The target is the minor tail protein: MSFEEVENARMIRTEHGHTPEPEFDQTWPDLVKLRWSAALIRDQTGLSVTVHEANYSIGGVQQTGCYSVHLRYGATSSASGPHSYDSAWTYLNGIRAGAQAVQNQ

The starting antibody Fv, numbered sequentially along each chain, is: VH: EVQLVQSGAEVKKPGESLKISCKGSGYTSNYQVWGWVRQMPGKGLEWMGMIFTFNSETYYSEKFKVQVTISADKSISTAYLQWSSLKASDTAMYYCARDSFLLENVLAYWGQGTLVTVSS VL: DIVMTQTPLSLSVTPGQPASISCRSSQSLLDDKYINYLHWYLQKPGQSPQLLIYEASKRVSGVPDRFSGSGSGTDFTLKISRVEAEDVGVYYCMQTLQVPYTFGQGTKVEIK

Modelled complex:
Amino acid sequence: MSFEEVENARMIRTEHGHTPEPEFDQTWPDLVKLRWSAALIRDQTGLSVTVHEANYSIGGVQQTGCYSVHLRYGATSSASGPHSYDSAWTYLNGIRAGAQAVQNQ
Amino acid sequence: EVQLVQSGAEVKKPGESLKISCKGSGYTSNYQVWGWVRQMPGKGLEWMGMIFTFNSETYYSEKFKVQVTISADKSISTAYLQWSSLKASDTAMYYCARDSFLLENVLAYWGQGTLVTVSS
Amino acid sequence: DIVMTQTPLSLSVTPGQPASISCRSSQSLLDDKYINYLHWYLQKPGQSPQLLIYEASKRVSGVPDRFSGSGSGTDFTLKISRVEAEDVGVYYCMQTLQVPYTFGQGTKVEIK
């Protein structure tokens, strides 16, 4: 499922008068699931968090299923990775928790 | 499907004010970018600026910075483009465009355009 | 500001033949080794622009596979392997790496 297909499905439900409830779907590709989490963090906290594939080669062997997580702070940015899916997911949750703790001050 | 519906065509005289609108369907996100793009008759696309709905921060191309005002009302999912004093050179098609929920910084959805004609 | 330069500005193509459009940026659009913030739009006659390709090479759902985007950094190409009548219009590249966002000048594609 492409990113547009996931977003379009969400918008169709909203157009029919339902409260928009983004439904996480475990069957989505890993990158889509991570980008969904990043999108929710942006929506909840205002932080510019994005996720990208970060595949690389070691000794001519392609390493797939790797992700980078990017944060922008005004004019500066930082990146964390490469991450496995589970590591990226955990990292995103840490960003969410940290941002929410600051907002509650 | 995401839809951006713009206000209707305008015929104005120089010196008049104008505010055009762009309403999005199915809006639930606090984090959206709404952009405005000008197309003069027979010419290419020009990015005018945008508003970031989370904090109402606006960004302008230098060319348009003092020419127009970009604003939004999140409660009705609507963005606005406004002139305090129109000039004949403002005659153009104006598009609004919005990013997608999953893909930040990609103007994925476009309105139908608002034709603004400014003539004596 | 990042300047985006398209070539050619106009292209006349025999149906069924390939077309290629170049877009060059005044600075790299590649962020953190992996993502090029370069997008391609088509404006068909009398219509709003529509997104075709995002992040240099990714097709929007429903865009025919005869469209392909390639390139990285400062040099990008949109290719149409077999041009059809419905492909006529003006093609624009756009960068969204940094504000202000900027478009190329456009490439008008016509059928001979």
């Amino acid at each position: 499922m492409s990113f547009e297909e996931v977003e379009n499905a969400r918008m169709i439900r909203t157009e029919h008068g339902h409260t928009p409830e983004p439904e996480f779907d475990q069957t989505w590709p890993d990158l889509v699931k991570l980008r969904w989490s990043a999108a929710l963090i942006r929506d909840q906290t205002g932080l510019s968090v994005t996720v990208h594939e970060a595949n690389y080669s070691i000794g001519g062997v392609q390493q797939t299923g790797c992700y980078s997580v990017h944060l922008r702070y005004g004019a500066t940015s930082s990146a964390s990775g490469p991450h496995s899916y589970d590591s990226a997911w955990t990292y995103l949750n840490g960003i969410r928790a940290g941002a929410q703790a600051v907002q509650n001050q | 499907e995401v839809q951006l519906v713009q206000s209707g065509a305008e015929v104005k005289k120089p010196g008049e004010s104008l505010k055009i609108s762009c309403k999005g369907s199915g809006y639930t996100s606090n984090y959206q970018v709404w952009g405005w793009v000008r197309q003069m008759p027979g010419k290419g696309l020009e990015w005018m600026g945008m508003i970031f709905t989370f904090n109402s921060e606006t960004y302008y191309s230098e060319k348009f910075k003092v020419q127009v005002t970009i604003s939004a009302d999140k409660s009705i999912s609507t963005a606005y483009l406004q002139w305090s004093s129109l000039k004949a050179s403002d005659t153009a098609m104006y598009y609004c465009a919005r990013d997608s929920f999953l893909l930040e910084n990609v103007l994925a959805y476009w309105g139908q355009g608002t034709l603004v004609t400014v003539s004596s | 500001d990042i300047v985006m330069t398209q070539t050619p500005l106009s292209l006349s193509v025999t149906p069924g033949q390939p077309a290629s459009i170049s877009c060059r940026s005044s600075q790299s659009l590649l962020d953190d080794k992996y993502i090029n913030y370069l997008h391609w739009y088509l404006q068909k006659p009398g219509q709003s622009p529509q997104l075709l390709i995002y992040e240099a090479s990714k097709r929007v759902s429903g865009v025919p596979d005869r469209f392909s985007g390639s390139g990285s950094g400062t040099d990008f190409t949109l290719k149409i392997s077999r041009v059809e009548a419905e492909d006529v219009g003006v093609y624009y590249c756009m960068q969204t790496l940094q504000v202000p966002y900027t478009f190329g000048q456009g490439t008008k594609v016509e059928i001979k």

All structures and effects described here are predictions from models, and none has been checked by experiment.

## Variant 1: VH G26N

VH G26N, in CDR-H1, scores below the starting sequence. VH Gly26 only grazes target Met11 and Thr14, and the variant has no reliably modelled pose. The loop may need glycine's small size or backbone freedom, but the contacts do not settle this.

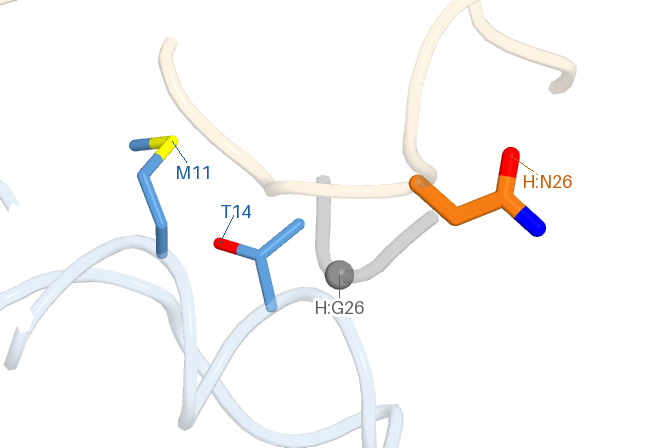
VH G26N beside target Met11 and Thr14, with the old side chain in gray, the new one in orange and target residues in blue. In every panel, a dashed line is a polar contact in that particular model; some don't hold up in repeat predictions, and the text doesn't count them.

## Variant 2: VH T28I and F101S

With VH T28I and F101S, predicted binding is reduced. VH Thr28 has no steady target contact, whereas VH Phe101, in CDR-H3, lies against Glu7, Arg10, Trp36, Ala39 and Leu40 on the target's helices. Losing that ring is the likelier cause, although the changes are not separated and the variant's pose is uncertain.

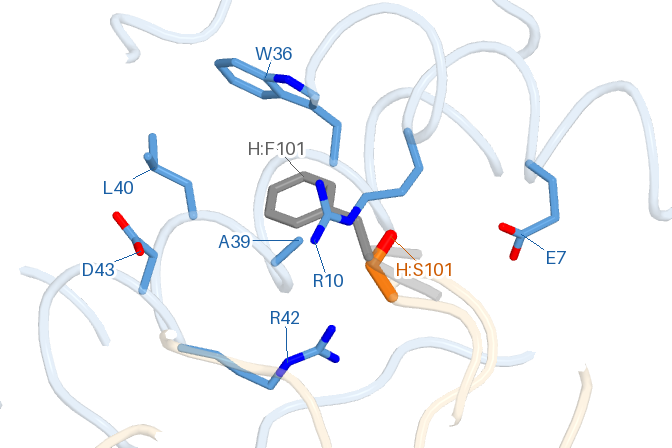
VH F101S with target Glu7, Arg10, Trp36, Ala39 and Leu40.

## Variant 3: VH S100T and VL I35V

Predicted affinity rises sharply with VH S100T and VL I35V, and this variant becomes the parent sequence. In CDR-L1, VL Val35 keeps isoleucine's contact with target His52 and adds His70. VH Thr100 loses serine's hydrogen bond to target Glu7.

Nearby, VL Lys58 trades its proximity to the like-charged target Arg35 for a salt bridge with Glu53, while VL Val60 leaves target Glu4. The smaller valine may let VL settle more favorably on the target's strands, but neither change is tested alone.

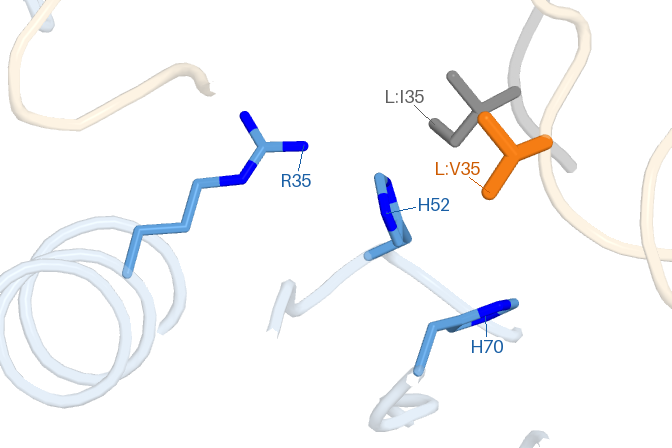
VL I35V with target Arg35, His52 and His70.

## Variant 4: VH F101W

The modelled interaction gets weaker with VH F101W. Tryptophan retains phenylalanine's packing partners and its backbone hydrogen bonds to target Glu7 and Arg42, and also reaches target Pro22. The contacts do not explain the loss; the larger ring may simply fit less comfortably.

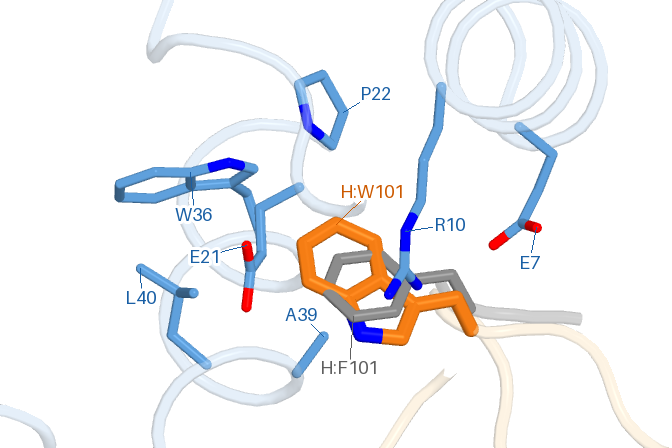
VH F101W with target Glu7, Arg10, Pro22, Trp36 and Ala39.

## Variant 5: VH L102W and E104H

The CDR-H3 pair VH L102W and E104H is inferior by the score. VH Trp102 reaches target Trp28 and Arg35 but gives up leucine's contact with Phe3 and backbone hydrogen bond to Glu7. VH His104 still bonds to target Ser48, yet offers no negative charge beside Arg42.

The bond from VH Phe101 to target Glu7 and the salt bridge of VL Lys58 also disappear. Added bulk, lost charge or both could be responsible.

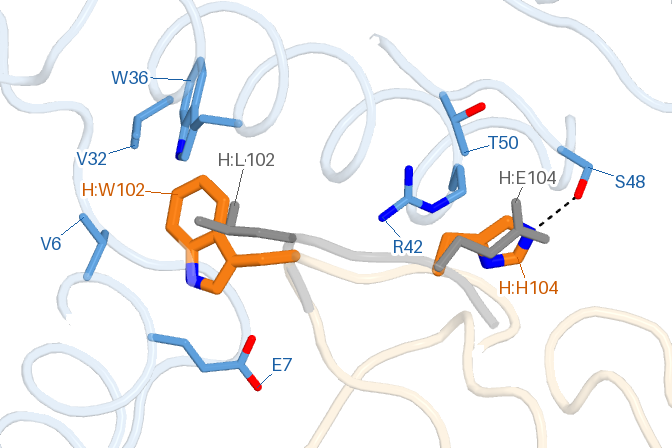
VH L102W and E104H with target Val6, Glu7, Trp36, Arg42 and Ser48.

## Variant 6: VH L102S

Predicted affinity falls steeply with VH L102S. The parent leucine nestles against target Phe3, Val6 and Trp36. Serine is probably too short and polar to cover this hydrophobic patch, and no dependable pose emerges for the variant.

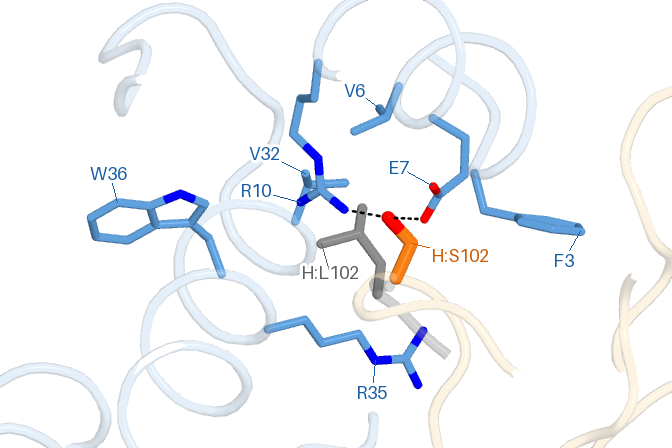
VH L102S with target Phe3, Val6, Glu7 and Trp36.

## Variant 7: VH T100S and F101W, VL Y37W

Combining VH T100S and F101W with VL Y37W leaves predicted binding about unchanged, and the parent sequence stays. VH Ser100, like threonine, makes only glancing contact, while VH Trp101 occupies phenylalanine's site. In CDR-L1, VL Trp37 rests against target His52 and Arg72, where tyrosine merely brushes His52. Since F101W alone is unfavorable, one or both of the other changes appear to offset it.

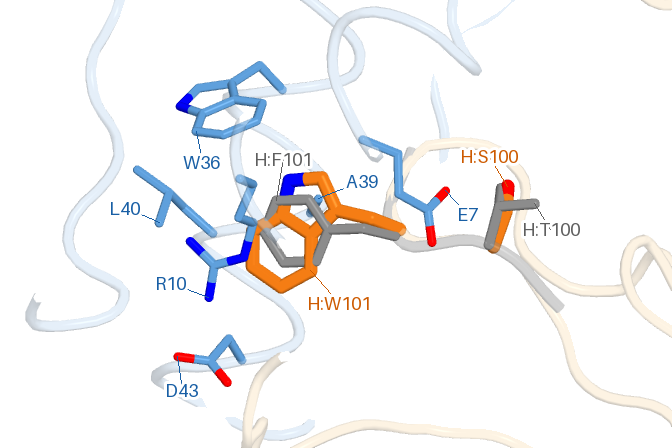
VH F101W and T100S with target Glu7, Arg10, Trp36 and Asp43.

## Variant 8: VH F101V

VH F101V scores far below the parent sequence and cannot be placed on the target with confidence. Valine is hydrophobic, but its short, branched side chain probably cannot span the surface that phenylalanine covers between target Arg10, Trp36 and Ala39.

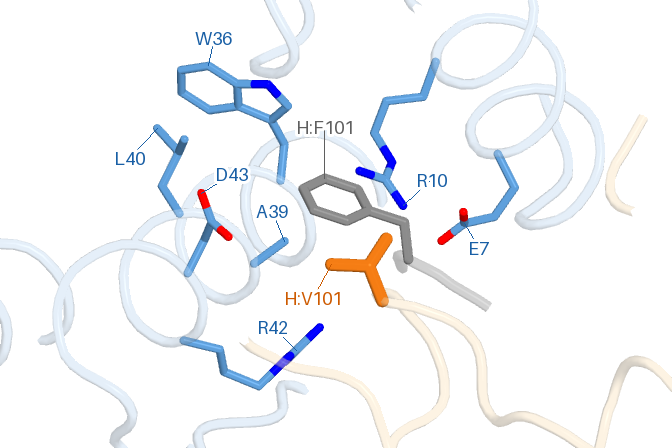
VH F101V with target Arg10, Trp36, Ala39 and Leu40.

## Variant 9: VH F54G, T100S and F101V

Predicted binding is greatly reduced by VH F54G, T100S and F101V together, and the pose is unresolved. Glycine removes the CDR-H2 ring that covers target Gln44, Thr45 and Gly46. Because F101V already causes a large drop by itself, the cost of the other changes cannot be read from this variant.

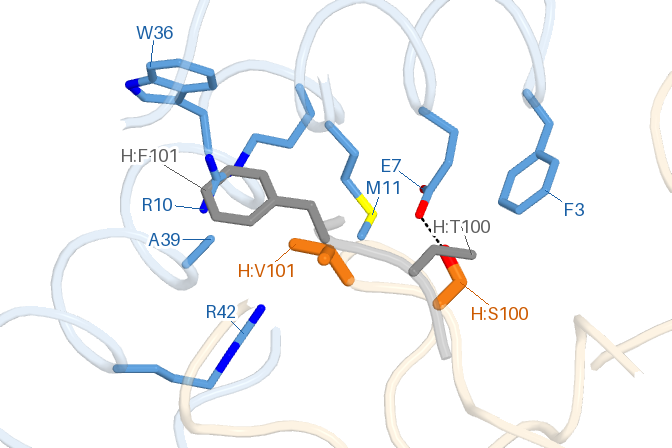
VH F101V and T100S with target Phe3, Glu7, Arg10 and Trp36.

## Variant 10: VL Y34S

VL Y34S weakens the modelled interaction. This CDR-L1 tyrosine lies against target Ala54 and Ser68, whereas serine instead forms a hydrogen bond to target His70. The new bond apparently does not repay the loss of the ring's broad contact surface.

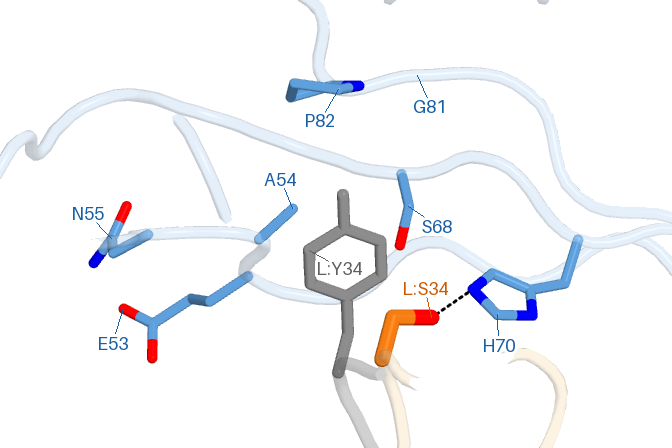
VL Y34S with target Ala54, Ser68 and His70.

## Variant 11: VL Y37W

On its own, VL Y37W scores above the parent sequence and is carried forward. Tyrosine's marginal contact with target His52 gives way to packing against His52 and Arg72, plausibly because the wider indole suits both an imidazole ring and a flat, cationic guanidinium group. VH Asn105 also gains contact with target Arg72, and VL Asp31 bonds to target His70. The result supports the idea that Y37W compensates for F101W in variant 7.

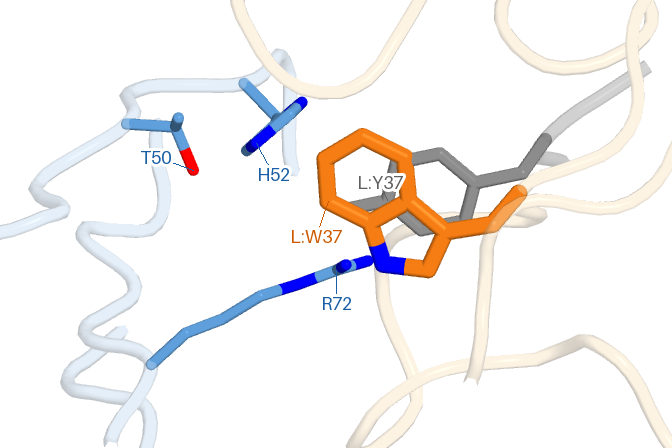
VL Y37W with target Thr50, His52 and Arg72.

## Variant 12: VH F101L and VL Y34W

With VH F101L and VL Y34W, predicted affinity falls a long way. VH Leu101 preserves phenylalanine's backbone bonds and packing partners. VL Trp34 keeps tyrosine's neighbors but loses its hydrogen bond to the backbone of target Gly81. These modest differences hardly account for so large a drop; poorer shape matching at either position is possible.

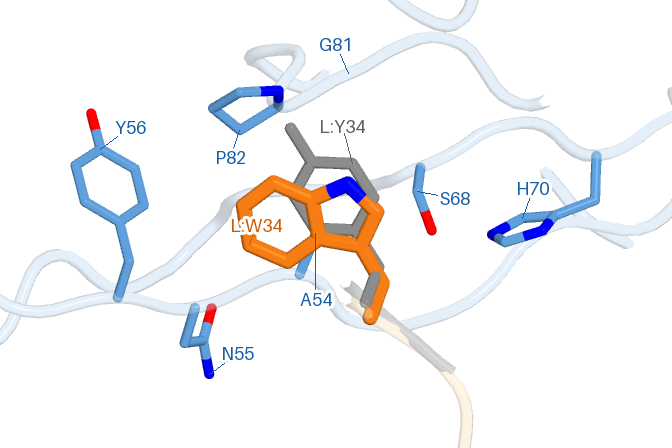
VL Y34W with target Ala54, Ser68, His70, Gly81 and Pro82.

## Variant 13: VH F52Y and T100S, VL D31E

The variant carrying VH F52Y, VH T100S and VL D31E is superior by the score and becomes the parent sequence. Neither ring at VH 52, in CDR-H2, contacts the target steadily. VH Ser100 lacks the hydrogen bond that threonine makes to target Glu7 in the preceding parent, and VL Glu31 bonds to target His70 and Ser77 just as aspartate does.

Elsewhere, VH Glu104 gains packing against target Ser48, while VL Tyr34 loses its contacts with target Ser68 and His70 and its bond to Gly81. Glutamate's longer reach may ease its bonding geometry, but the contacts give no clear explanation and no single change can take the credit.

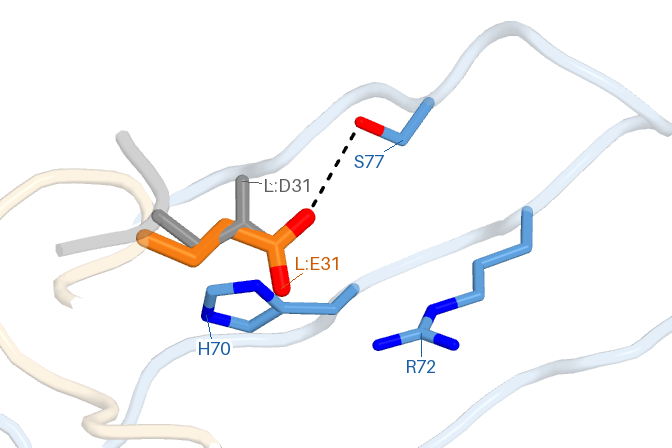
VL D31E with target His70, Arg72 and Ser77.

## Variant 14: VH F54Y and VL Y34S

VH F54Y with VL Y34S scores about level with the parent sequence and is not retained. VH Tyr54 adds hydrogen bonds to target Gln103 and the backbone of Gln44 and Thr45. VL Ser34 still touches target Ala54 and bonds to Ser68 and the Glu53 backbone. The new bonds may balance the loss of the VL ring, or that ring may matter less now that it makes fewer contacts.

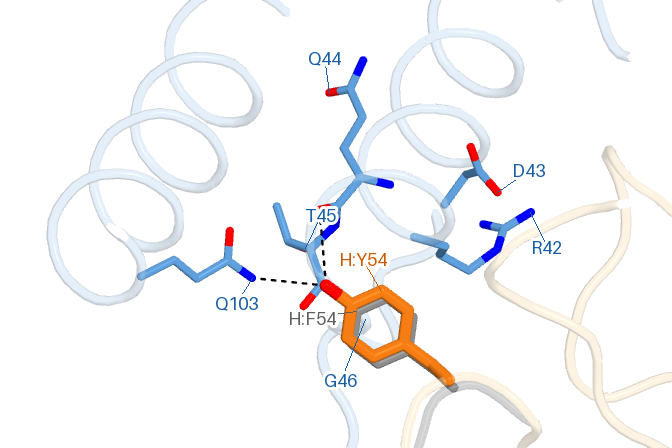
VH F54Y with target Gln44, Thr45, Gly46 and Gln103.

## Variant 15: VH G26A and Y27V, VL E31P

Predicted binding is reduced when VH G26A and Y27V accompany VL E31P. VH Ala26 remains peripheral, but VH Val27 keeps only target Met11 from tyrosine's contacts with Arg10, Met11 and Thr14. VL Pro31 cannot make glutamate's hydrogen bonds to target His70 and Ser77, although VL Asp32 takes over at His70.

The salt bridge from VH Glu104 to target Arg42 and the bond from VL Tyr101 to target Arg72 are lost too. Changes in both chains may contribute, and none is kept.

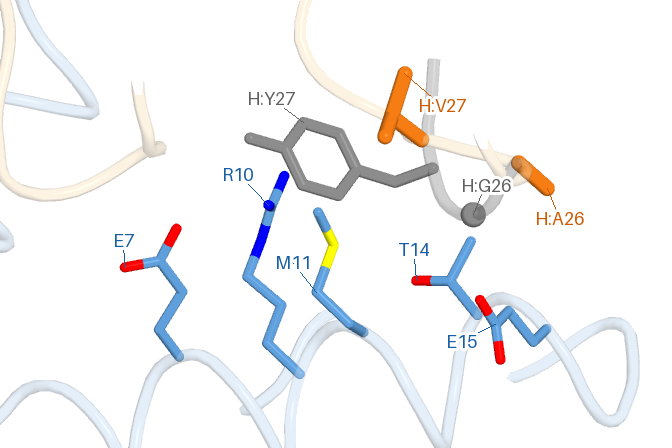
VH Y27V and G26A with target Arg10, Met11, Thr14 and Glu15.

## What the predictions favor

Variant 13 is the best overall and scores far above the start, with an interface modelled at moderate confidence. It carries VH F52Y and VL D31E, I35V and Y37W, while VH 100 is back to serine.

Its sequence is: VH: EVQLVQSGAEVKKPGESLKISCKGSGYTSNYQVWGWVRQMPGKGLEWMGMIYTFNSETYYSEKFKVQVTISADKSISTAYLQWSSLKASDTAMYYCARDSFLLENVLAYWGQGTLVTVSS VL: DIVMTQTPLSLSVTPGQPASISCRSSQSLLEDKYVNWLHWYLQKPGQSPQLLIYEASKRVSGVPDRFSGSGSGTDFTLKISRVEAEDVGVYYCMQTLQVPYTFGQGTKVEIK

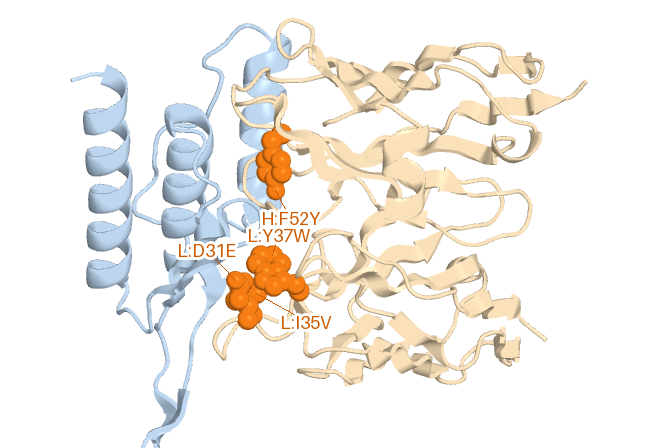
The final complex, with the target in pale blue, the binder in pale orange and side chains that differ from the start as orange spheres.

On the target's helices, the predictions favor closely sized hydrophobic residues in CDR-H3: phenylalanine at VH 101 against target Arg10, Trp36 and Ala39, and leucine at VH 102 against target Phe3, Val6 and Trp36. Glutamate at VH 104 beside target Arg42 and aromatic rings at VH 27 and 54 appear to support this core, although that evidence comes from combined changes.

On the strands bearing target His52, His70 and Arg72, they favor tryptophan at VL 37 and, less directly, a compact valine at VL 35 and a carboxylate at VL 31, with VL Lys58 paired to target Glu53. Tyrosine is the best-supported choice at VL 34, as is glycine at VH 26.

The main things to avoid are shrinking or enlarging VH 101 and 102, and assuming that an added contact or hydrogen bond is enough to raise predicted affinity.